# Shaping a Minibinder Against NAD Kinase

Our target is NAD kinase: MPRRVLLLVNPNKPAAVAAATEVRALIERHAVLLAELPADSTPLPESAKEADLIVVLGGDGTLLAQCRRCVGLTAPLLGVNLGRLGFLAEFDQTALRDQAPALFGGAELTKESLRAMGVEVFGARHRTARFVGMAINDAAITAGPPFRLISLSLSIDGQRGPSLVGDGLIVSTALGSTAYNLSAGGPILSPRVDAFAVTPIAAHSLSFRPVVVSGDSRIEIRVERANADDSHGTTLVLDGQSTTRLEAGDRIVVLRHALGVRLVQNTRSDYWARLISKLNWATTPRLNG

Our starting design is a minibinder of 94 residues: HRRRRERVIERFESEFAEKRREFERARERFGGRSLDDLDDDEQREVPQVYLDYVLARNLRRRMRRAFRHARRNPRRARRAVRDYDFLLDLLEDD

Folding the sequences together gives this model.
């Protein structure tokens, strides 16, 4: 049976809109184009959920957003990089052209499964979570009004870790490592690495460096001091959305979640070579110039 | 490379300035008010605006520190420009 492809195009990226004509034609030559829809945050129509493959035209940010939109769907996502660094989006138009028969023609796809993080909040003396949520990218603990410093302590797999006084803390998946985590100074994680990054936000202690832990780890963050304003306070933010307020004594537990997404790998691409090339790793001046 | 450095700095300063303006507007509208006085959208927005501002501020501070420490070493200066230009490329994706 022919592969059923959903094409998602970022309408706010001129390069993606320009590329859509060729990509549509490549898909239609080898497969059934189920739909072409904008790469936005609206729910997918039920008919689009029948796709076997989801092709995303846009950069890594577009792909990341569509991963969040598609959590729980069985179709893997294939990201098409349109002239920017493709850390998550491993295909450009040339790769798509060269591999179209295999990608769209029903051959088995090489995929990487990326799980979300599960996040639970417990009151100081409670054994039952008062909040349960999920994040595909990151969980952040941050000050709310009046925006004063907070104090947190970290435990990994039952072992006491560092404490921090600062503006907050981010726990990131590999998929989310180029979002808030990157802005906070955390490491870029390959999507093929099963790990969480734990990155402080503006810690006053220079001894708290970002740490990377196994994706199987249990991360516990205890709120030692929240912003003590009863009407405002420390907030848990999941994938950029505020969820619940946090109080002193609260414990936030992060574990791998059962749900996630699958990304199609470009087996003909060395993503580390692309990253090194973009960084101009070996700065060798051209003597003929 | 001097012009490339100035462009990188300008882009980070502009991003920080925008996020700072958003935060200051939120603080003026909502600072000193009970969270219960805010509607659901406002309660959701305020922590996000603050987080965006703090992260932009952190990134700007790191960039400025890197360029200050590179002032006496041209190799370090070129590396800092390259690193922060690459970072912008990742952060500005879409």
């Amino acid at each position: 049976m022919p592969r059923r492809v959903l094409l998602l195009v970022n309408p706010n990226k001129p390069a993606a809109v320009a590329a859509a004509t060729e990509v549509r034609a490549l898909i239609e030559r080898h497969a059934v184009l189920l739909a072409e829809l904008p790469a936005d945050s609206t729910p997918l129509p039920e008919s689009a959920k029948e796709a076997d493959l989801i092709v995303v035209l846009g950069g890594d940010g577009t792909l990341l957003a569509q991963c969040r939109r598609c959590v729980g769907l069985t179709a893997p996502l294939l990201g098409v990089n349109l002239g920017r660094l493709g850390f998550l989006a491993e295909f450009d138009q040339t790769a798509l052209r060269d591999q179209a028969p295999a990608l769209f023609g029903g051959a088995e796809l090489t995929k990487e499964s990326l799980r979300a993080m599960g996040v639970e909040v417990f009151g100081a003396r409670h054994r039952t979570a008062r909040f349960v949520g999920m994040a595909i990218n990151d969980a952040a603990i941050t000050a709310g009004p009046p925006f004063r410093l907070i104090s947190l302590s970290l435990s990994i797999d039952g072992q006491r870790g560092p404490s921090l006084v600062g503006d907050g803390l981010i726990v990131s998946t590999a998929l989310g490592s180029t979002a808030y985590n990157l802005s906070a100074g955390g490491p870029i994680l390959s999507p093929r690495v099963d790990a969480f990054a734990v990155t402080p936000i503006a810690a006053h202690s220079l001894s708290f460096r970002p740490v990377v832990v196994s994706g199987d780890s249990r991360i516990e963050i205890r709120v030692e001091r929240a912003n003590a304003d009863d009407s405002h306070g420390t907030t848990l933010v999941l994938d950029g959305q505020s969820t619940t307020r946090l109080e002193a004594g609260d414990r936030i537990v992060v574990l791998r979640h059962a749900l996630g997404v699958r990304l199609v790998q470009n087996t003909r691409s060395d993503y580390w070579a692309r990253l090194i090339s973009k960084l101009n790793w070996a700065t060798t001046p051209r003597l003929n110039g | 490379h001097r012009r490339r450095r100035e462009r990188v700095i300008e882009r980070f300063e502009s991003e920080f300035a925008e996020k700072r303006r958003e935060f200051e507007r939120a603080r003026e509208r909502f600072g000193g008010r009970s969270l219960d006085d805010l509607d659901d959208d406002e309660q959701r927005e305020v922590p996000q605006v603050y987080l965006d501002y703090v992260l932009a501020r952190n990134l700007r501070r790191r960039m400025r520190r890197a360029f200050r420490h590179a002032r006496r070493n041209p190799r370090r200066a070129r590396r800092a420009v390259r690193d922060y230009d690459f970072l912008l490329d990742l952060l500005e994706d879409d």

Let's walk through the site. The binder has three helices, and its second lies across the target's Phe147, Asp167, Tyr180 and Thr235. Its third meets a largely hydrophobic patch around the target's Leu182, Ile188 and Leu279, while the loop after its first helix reaches the target's Ser231 and His232.

All the structures and binding effects here are model predictions, so experiments might tell another story. Each round mutates the best design so far, which we'll call the baseline.

## 1. Arg44Ala and Arg62Ile

Checked in silico, Arg44Ala with Arg62Ile looks like a major downgrade. Both sit in the binder's second helix, where Arg62 hydrogen-bonds to the backbone of the target's Ala184 and Arg44 just grazes the target's Ser242. The variant has no reliable placement on the target. Isoleucine's side chain cannot make that bond, which may matter, but we can't separate the two mutations.

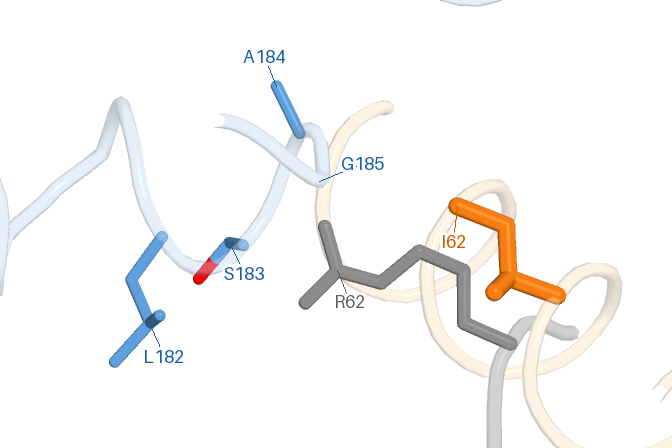
Arg62Ile near target Leu182, Ser183 and Ala184, with the old side chain gray, the new one orange and the target's residues blue. Here and below, any dashes link polar atoms that lie close in one sampled model; some don't hold up in repeat predictions, and the text doesn't count them.

## 2. Arg33Gln and Gln48Tyr

Versus the baseline, the variant with Arg33Gln and Gln48Tyr is predicted to be about an equally good binder. In the second helix, Gln48 rests on the target's Gly240; tyrosine also reaches its Tyr180 and Val237 and hydrogen-bonds to its backbone. Meanwhile, the binder's loop loses backbone hydrogen bonds to the target's Ser231 and His232. Perhaps gain and loss cancel. We keep neither mutation.

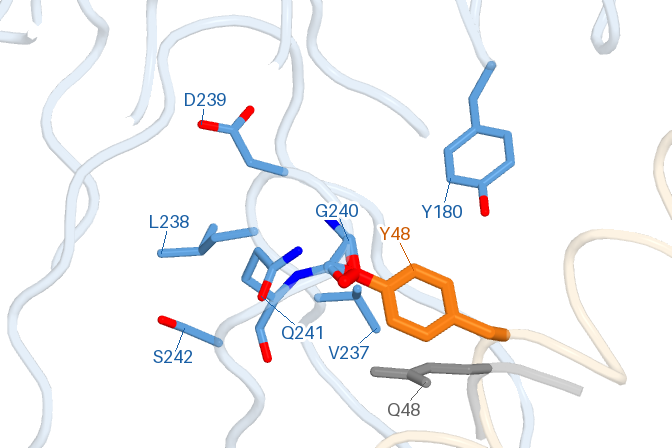
Gln48Tyr with target Tyr180, Val237, Gly240 and Gln241.

## 3. Asp52Arg

The Asp52Arg variant is expected to bind about as well as the baseline. This second-helix aspartate hydrogen-bonds to the target's Tyr180, which arginine only brushes. Farther off, the binder's Asp93 gains a salt bridge to the target's Arg84. So the hydrogen bond seems dispensable, or its loss is offset. The baseline stands.

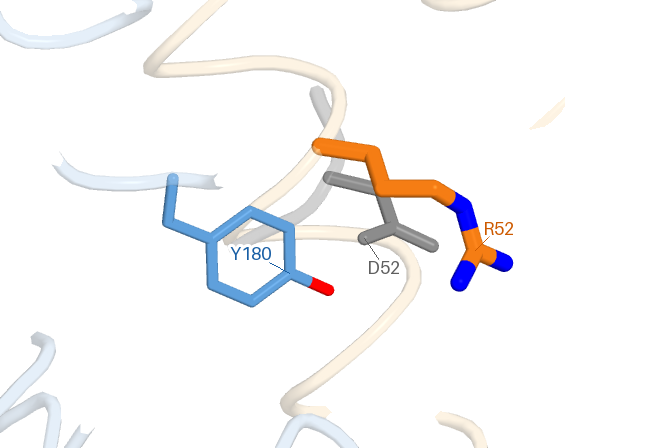
Asp52Arg beside target Tyr180.

## 4. Arg82Met and Phe86Tyr

If the binder is given Arg82Met and Phe86Tyr, it is predicted to bind worse. In the third helix, Arg82 leans on the target's Asn280, and Phe86 nestles among its Ile188, Leu275, Lys278 and Leu279. The variant yields no trustworthy bound structure. A hydroxyl may be unwelcome in such oily surroundings, though losing the arginine could also be responsible.

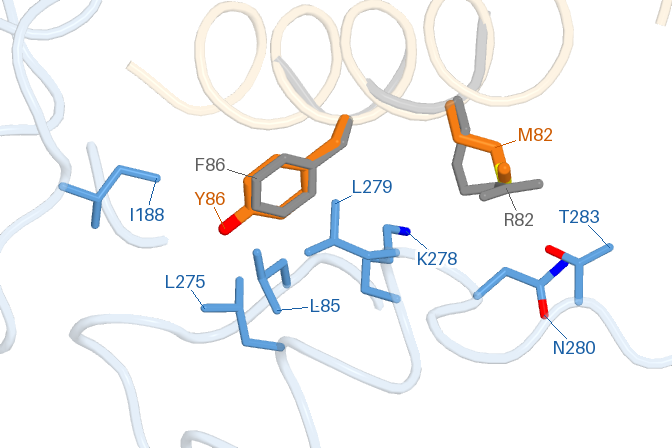
Phe86Tyr and Arg82Met, overlaid on the earlier design's pose, near target Ile188, Leu279 and Asn280.

## 5. Leu87Ser and Leu91Gln

Swapped into the baseline, Leu87Ser and Leu91Gln sharply impair predicted binding. These leucines sit a turn apart on the third helix, both against the target's Leu182. With polar replacements, the binder finds no convincing position. Leucine against leucine keeps nonpolar surface away from water, and I suspect that is what we lose, although neither position is tested alone here.

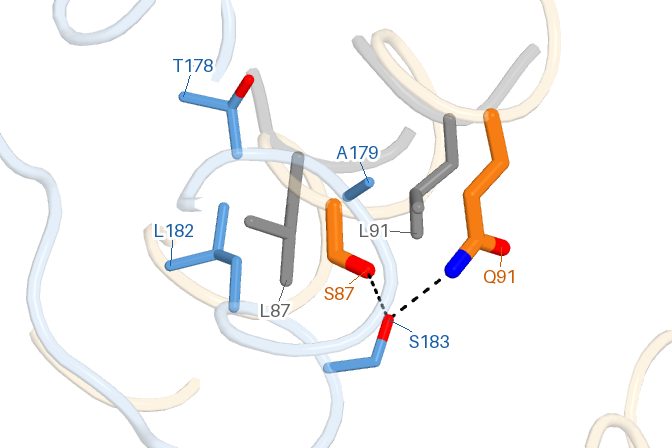
Leu91Gln and Leu87Ser with target Thr178, Ala179, Leu182 and Ser183.

## 6. Ser34Thr and Arg82Phe

What Ser34Thr and Arg82Phe produce is much weaker predicted binding. Ser34, in the binder's loop, touches the target's Ser231, and Arg82, in the third helix, touches the target's Asn280. The variant's placement is too uncertain to read new contacts. Both variants lacking Arg82 have now fallen behind, hinting that it matters, but each carries a second mutation.

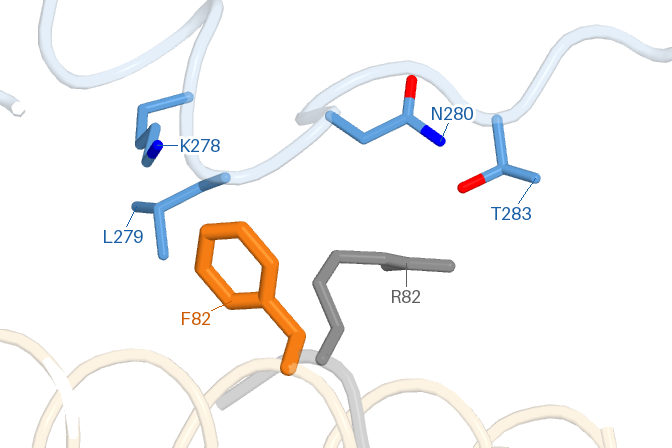
Arg82Phe, overlaid on the earlier design's pose, near target Lys278, Leu279 and Asn280.

## 7. Arg27Lys

Checked computationally, Arg27Lys looks like a wash. This first-helix arginine hardly reaches the target's Phe147, while lysine settles against the ring with the same positive charge. Elsewhere, the binder's Arg44 gains contact with target Ser242, but Phe86 leaves target Ile188 and Asp94 loses its hydrogen bonding to target Thr62. The shifts seem to balance, and our baseline is still the starting design.

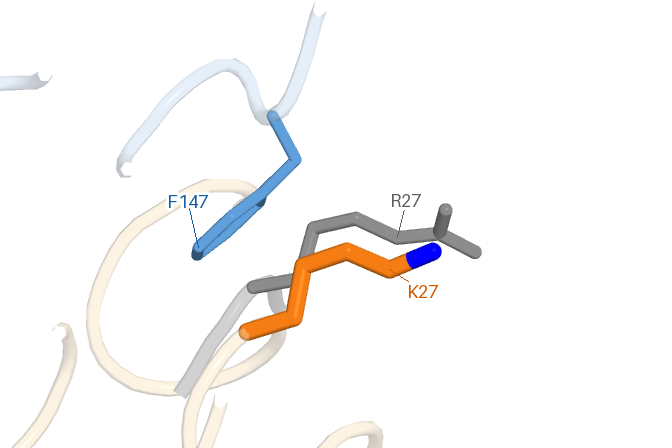
Arg27Lys beside target Phe147.

## 8. Tyr50Arg

Against the baseline, Tyr50Arg is modelled as a far weaker binder. From the second helix, Tyr50 lies against the target's Ala143 and Phe147. With arginine there, no dependable complex emerges. One reading is that a long, charged side chain fits poorly beside these nonpolar neighbors.

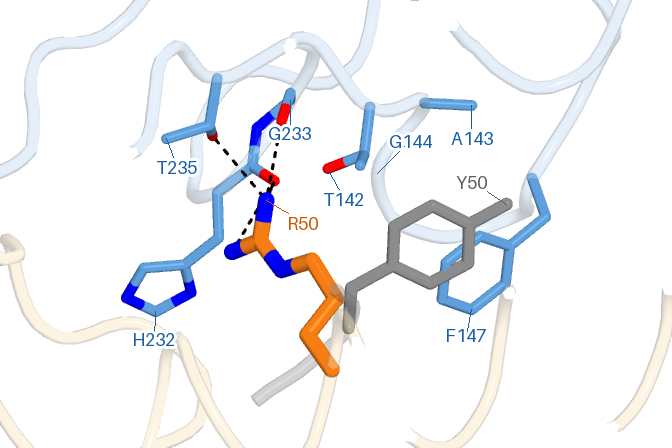
Tyr50Arg with target Ala143, Phe147 and His232.

## 9. Arg57Asn and Phe86Asp

The variant with Arg57Asn and Phe86Asp is expected to bind far less avidly than the baseline. Arg57, in the second helix, forms a salt bridge with the target's Asp167, which neutral asparagine cannot do. Phe86Asp puts a charge where the third helix meets the target's Ile188 and Leu279. Either could be costly, and with no credible bound structure we can't divide the blame.

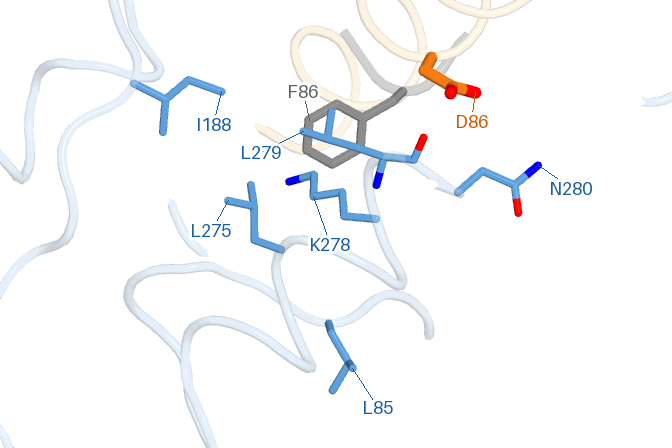
Phe86Asp with target Ile188, Leu275, Lys278 and Leu279.

## 10. Tyr50Asn

Give the binder Tyr50Asn, and it is predicted to bind far better. Where tyrosine lies against the target's Ala143 and Phe147, asparagine meets its Pro145 and hydrogen-bonds to its His232. The binder's Phe23 and Arg27 now reach that proline too, and the backbone of its Gln43 bonds to the target's Thr243.

Why asparagine, but not arginine? Plausibly, a short, neutral side chain lets the surrounding surfaces settle together while still offering a hydrogen bond. This becomes our baseline.

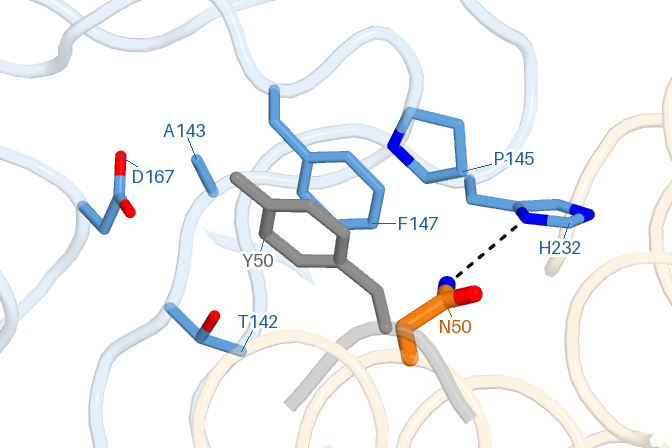
Tyr50Asn with target Ala143, Pro145, Phe147 and His232.

## 11. Leu87Pro

Introduced into the new baseline, Leu87Pro severely impairs modelled binding. Leu87 covers the target's Leu182, and the proline variant cannot be placed with any certainty. Proline lacks the backbone hydrogen that helical bonding needs, so it may distort the third helix as well as remove the leucine contact. That agrees with round 5.

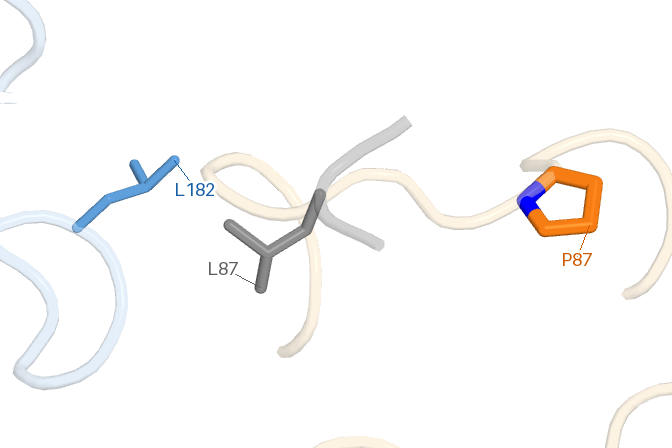
Leu87Pro, overlaid on the earlier design's pose, beside target Leu182.

## 12. Arg44Lys

What we expect from Arg44Lys is essentially unaltered binding. In this baseline, Arg44 rests against the target's Gln241; lysine only skims that residue and the target's Thr243. Close packing here seems unimportant, at least while the side chain stays flexible and positive. We keep the arginine.

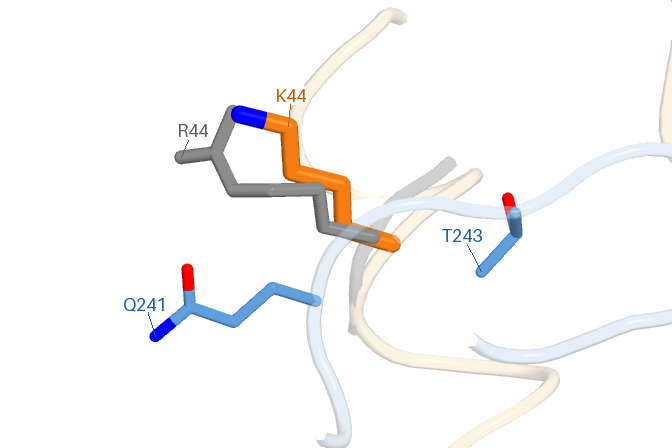
Arg44Lys with target Gln241 and Thr243.

## 13. Pro47Lys

In silico, Pro47Lys looks like a steep downgrade. Early in the second helix, Pro47 sits against the target's Thr235 and Thr243. Lysine gains a hydrogen bond to Thr243 but gives up Thr235. Its neighbors suffer too: Gln43 loses its bond to target Thr243, Gln48 leaves target Gly240, and Leu51 leaves target Val237. Compact proline probably permits a close fit that a new hydrogen bond cannot replace.

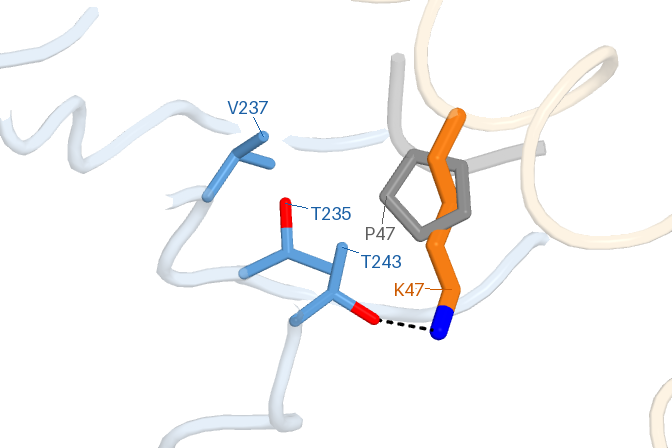
Pro47Lys with target Thr235, Val237 and Thr243.

## 14. Asn50Leu and Phe86Met

Compared with the baseline, the variant with Asn50Leu and Phe86Met is predicted to be much the weaker binder. Leucine is close to asparagine in size but cannot make its hydrogen bond to the target's His232. Methionine replaces a rigid ring against the target's Phe87, Ile188, Lys278 and Leu279 with a flexible chain. No clear binding arrangement appears, and either mutation could be the cause.

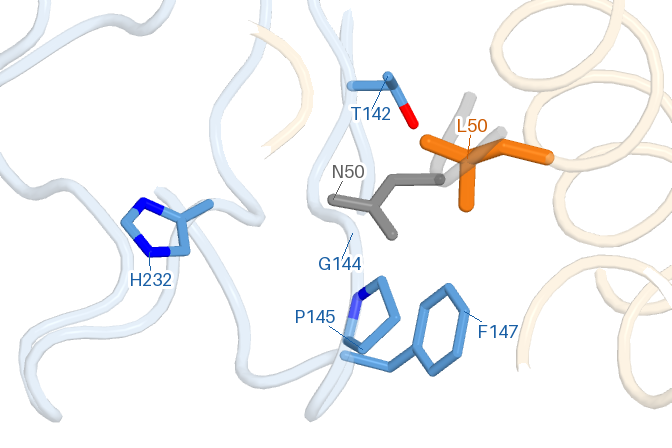
Asn50Leu with target Pro145, Phe147 and His232.

## 15. Gln43Thr

The Gln43Thr variant is computed to bind much less avidly than the baseline. Gln43, in the second helix, hydrogen-bonds through its backbone to the target's Thr243. Threonine scarcely touches that residue, and the binder's Arg27 slips off the target's Pro145. How can a side chain affect a backbone bond? Threonine branches close to the backbone and is less comfortable in helices, so it may shift the local geometry.

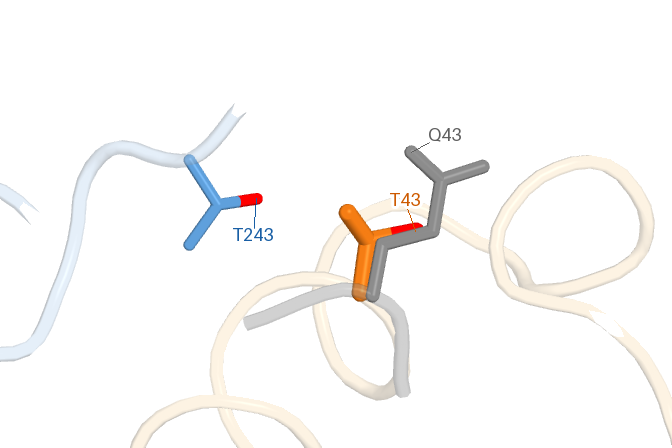
Gln43Thr beside target Thr243.

## 16. Arg44Phe

With Arg44Phe, the binder is expected to bind far worse. We exchange the arginine beside the target's Gln241 for an aromatic ring, and the complex is no longer well defined. Recall that lysine is tolerated, while alanine appears in a pair that fares badly. This position may prefer a long, positive side chain, though its light contacts don't explain so large an effect.

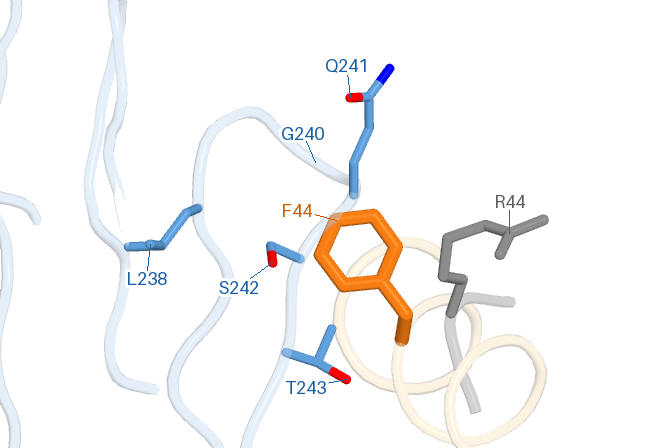
Arg44Phe, overlaid on the earlier design's pose, near target Gln241, Ser242 and Thr243.

## 17. Glu15Asp and Leu35Trp

Swapped into the baseline, Glu15Asp and Leu35Trp boost predicted binding. Position 15, in the first helix, makes no lasting target contact either way. In the loop, Trp35 keeps leucine's backbone hydrogen bond to the target's Ser231 and spreads across the target's His232, Thr235, Thr244 and Arg245. The binder's Leu38 now touches that histidine, and its Arg33 backbone bonds to it. The broad ring is the likelier contributor, but no variant isolates it. We carry both mutations forward.

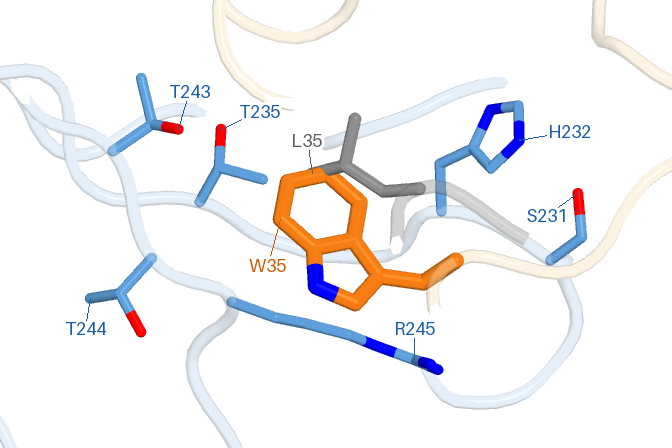
Leu35Trp with target Ser231, His232, Thr235, Thr244 and Arg245.

## What this target wants

Our best design carries Glu15Asp, Leu35Trp and Tyr50Asn. Its modelled interface is confident, and it is predicted to bind far better than the starting design.

Here is its sequence: HRRRRERVIERFESDFAEKRREFERARERFGGRSWDDLDDDEQREVPQVNLDYVLARNLRRRMRRAFRHARRNPRRARRAVRDYDFLLDLLEDD

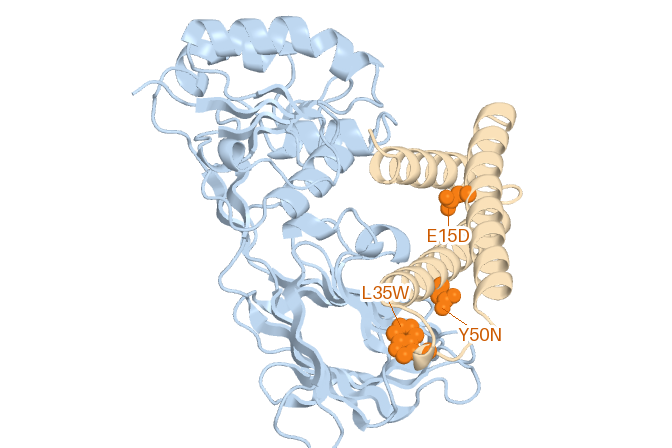
The whole final complex, with the target pale blue, the binder pale orange and the side chains that differ from the start as orange spheres.

So what should you take home? At binder position 50, the predictions favor small, neutral, polar asparagine, near the target's Pro145 and Phe147. Its hydrogen bond to the target's His232 is absent from the final complex, so fit may matter more than that bond. Nearby on the binder, they favor compact proline at 47, glutamine over threonine at 43, and arginine or lysine at 44. A broad aromatic at 35 looks useful, remembering that it arrives with Glu15Asp.

Along the binder's third helix, the predictions favor keeping hydrophobic Phe86, Leu87 and Leu91 against the target's Leu182, Ile188 and Leu279. They also support keeping the binder's Arg57, opposite the target's Asp167, along with Arg62 and Arg82, although most of this evidence comes from paired mutations. Binder positions 27 and 52, and perhaps 33 and 48, look more forgiving.

They disfavor long, charged side chains at binder positions 47 and 50, phenylalanine at 44, proline at 87, and probably polar residues on the third helix's hydrophobic face. Above all, they favor mutations that add contacts while keeping the neighboring ones in place.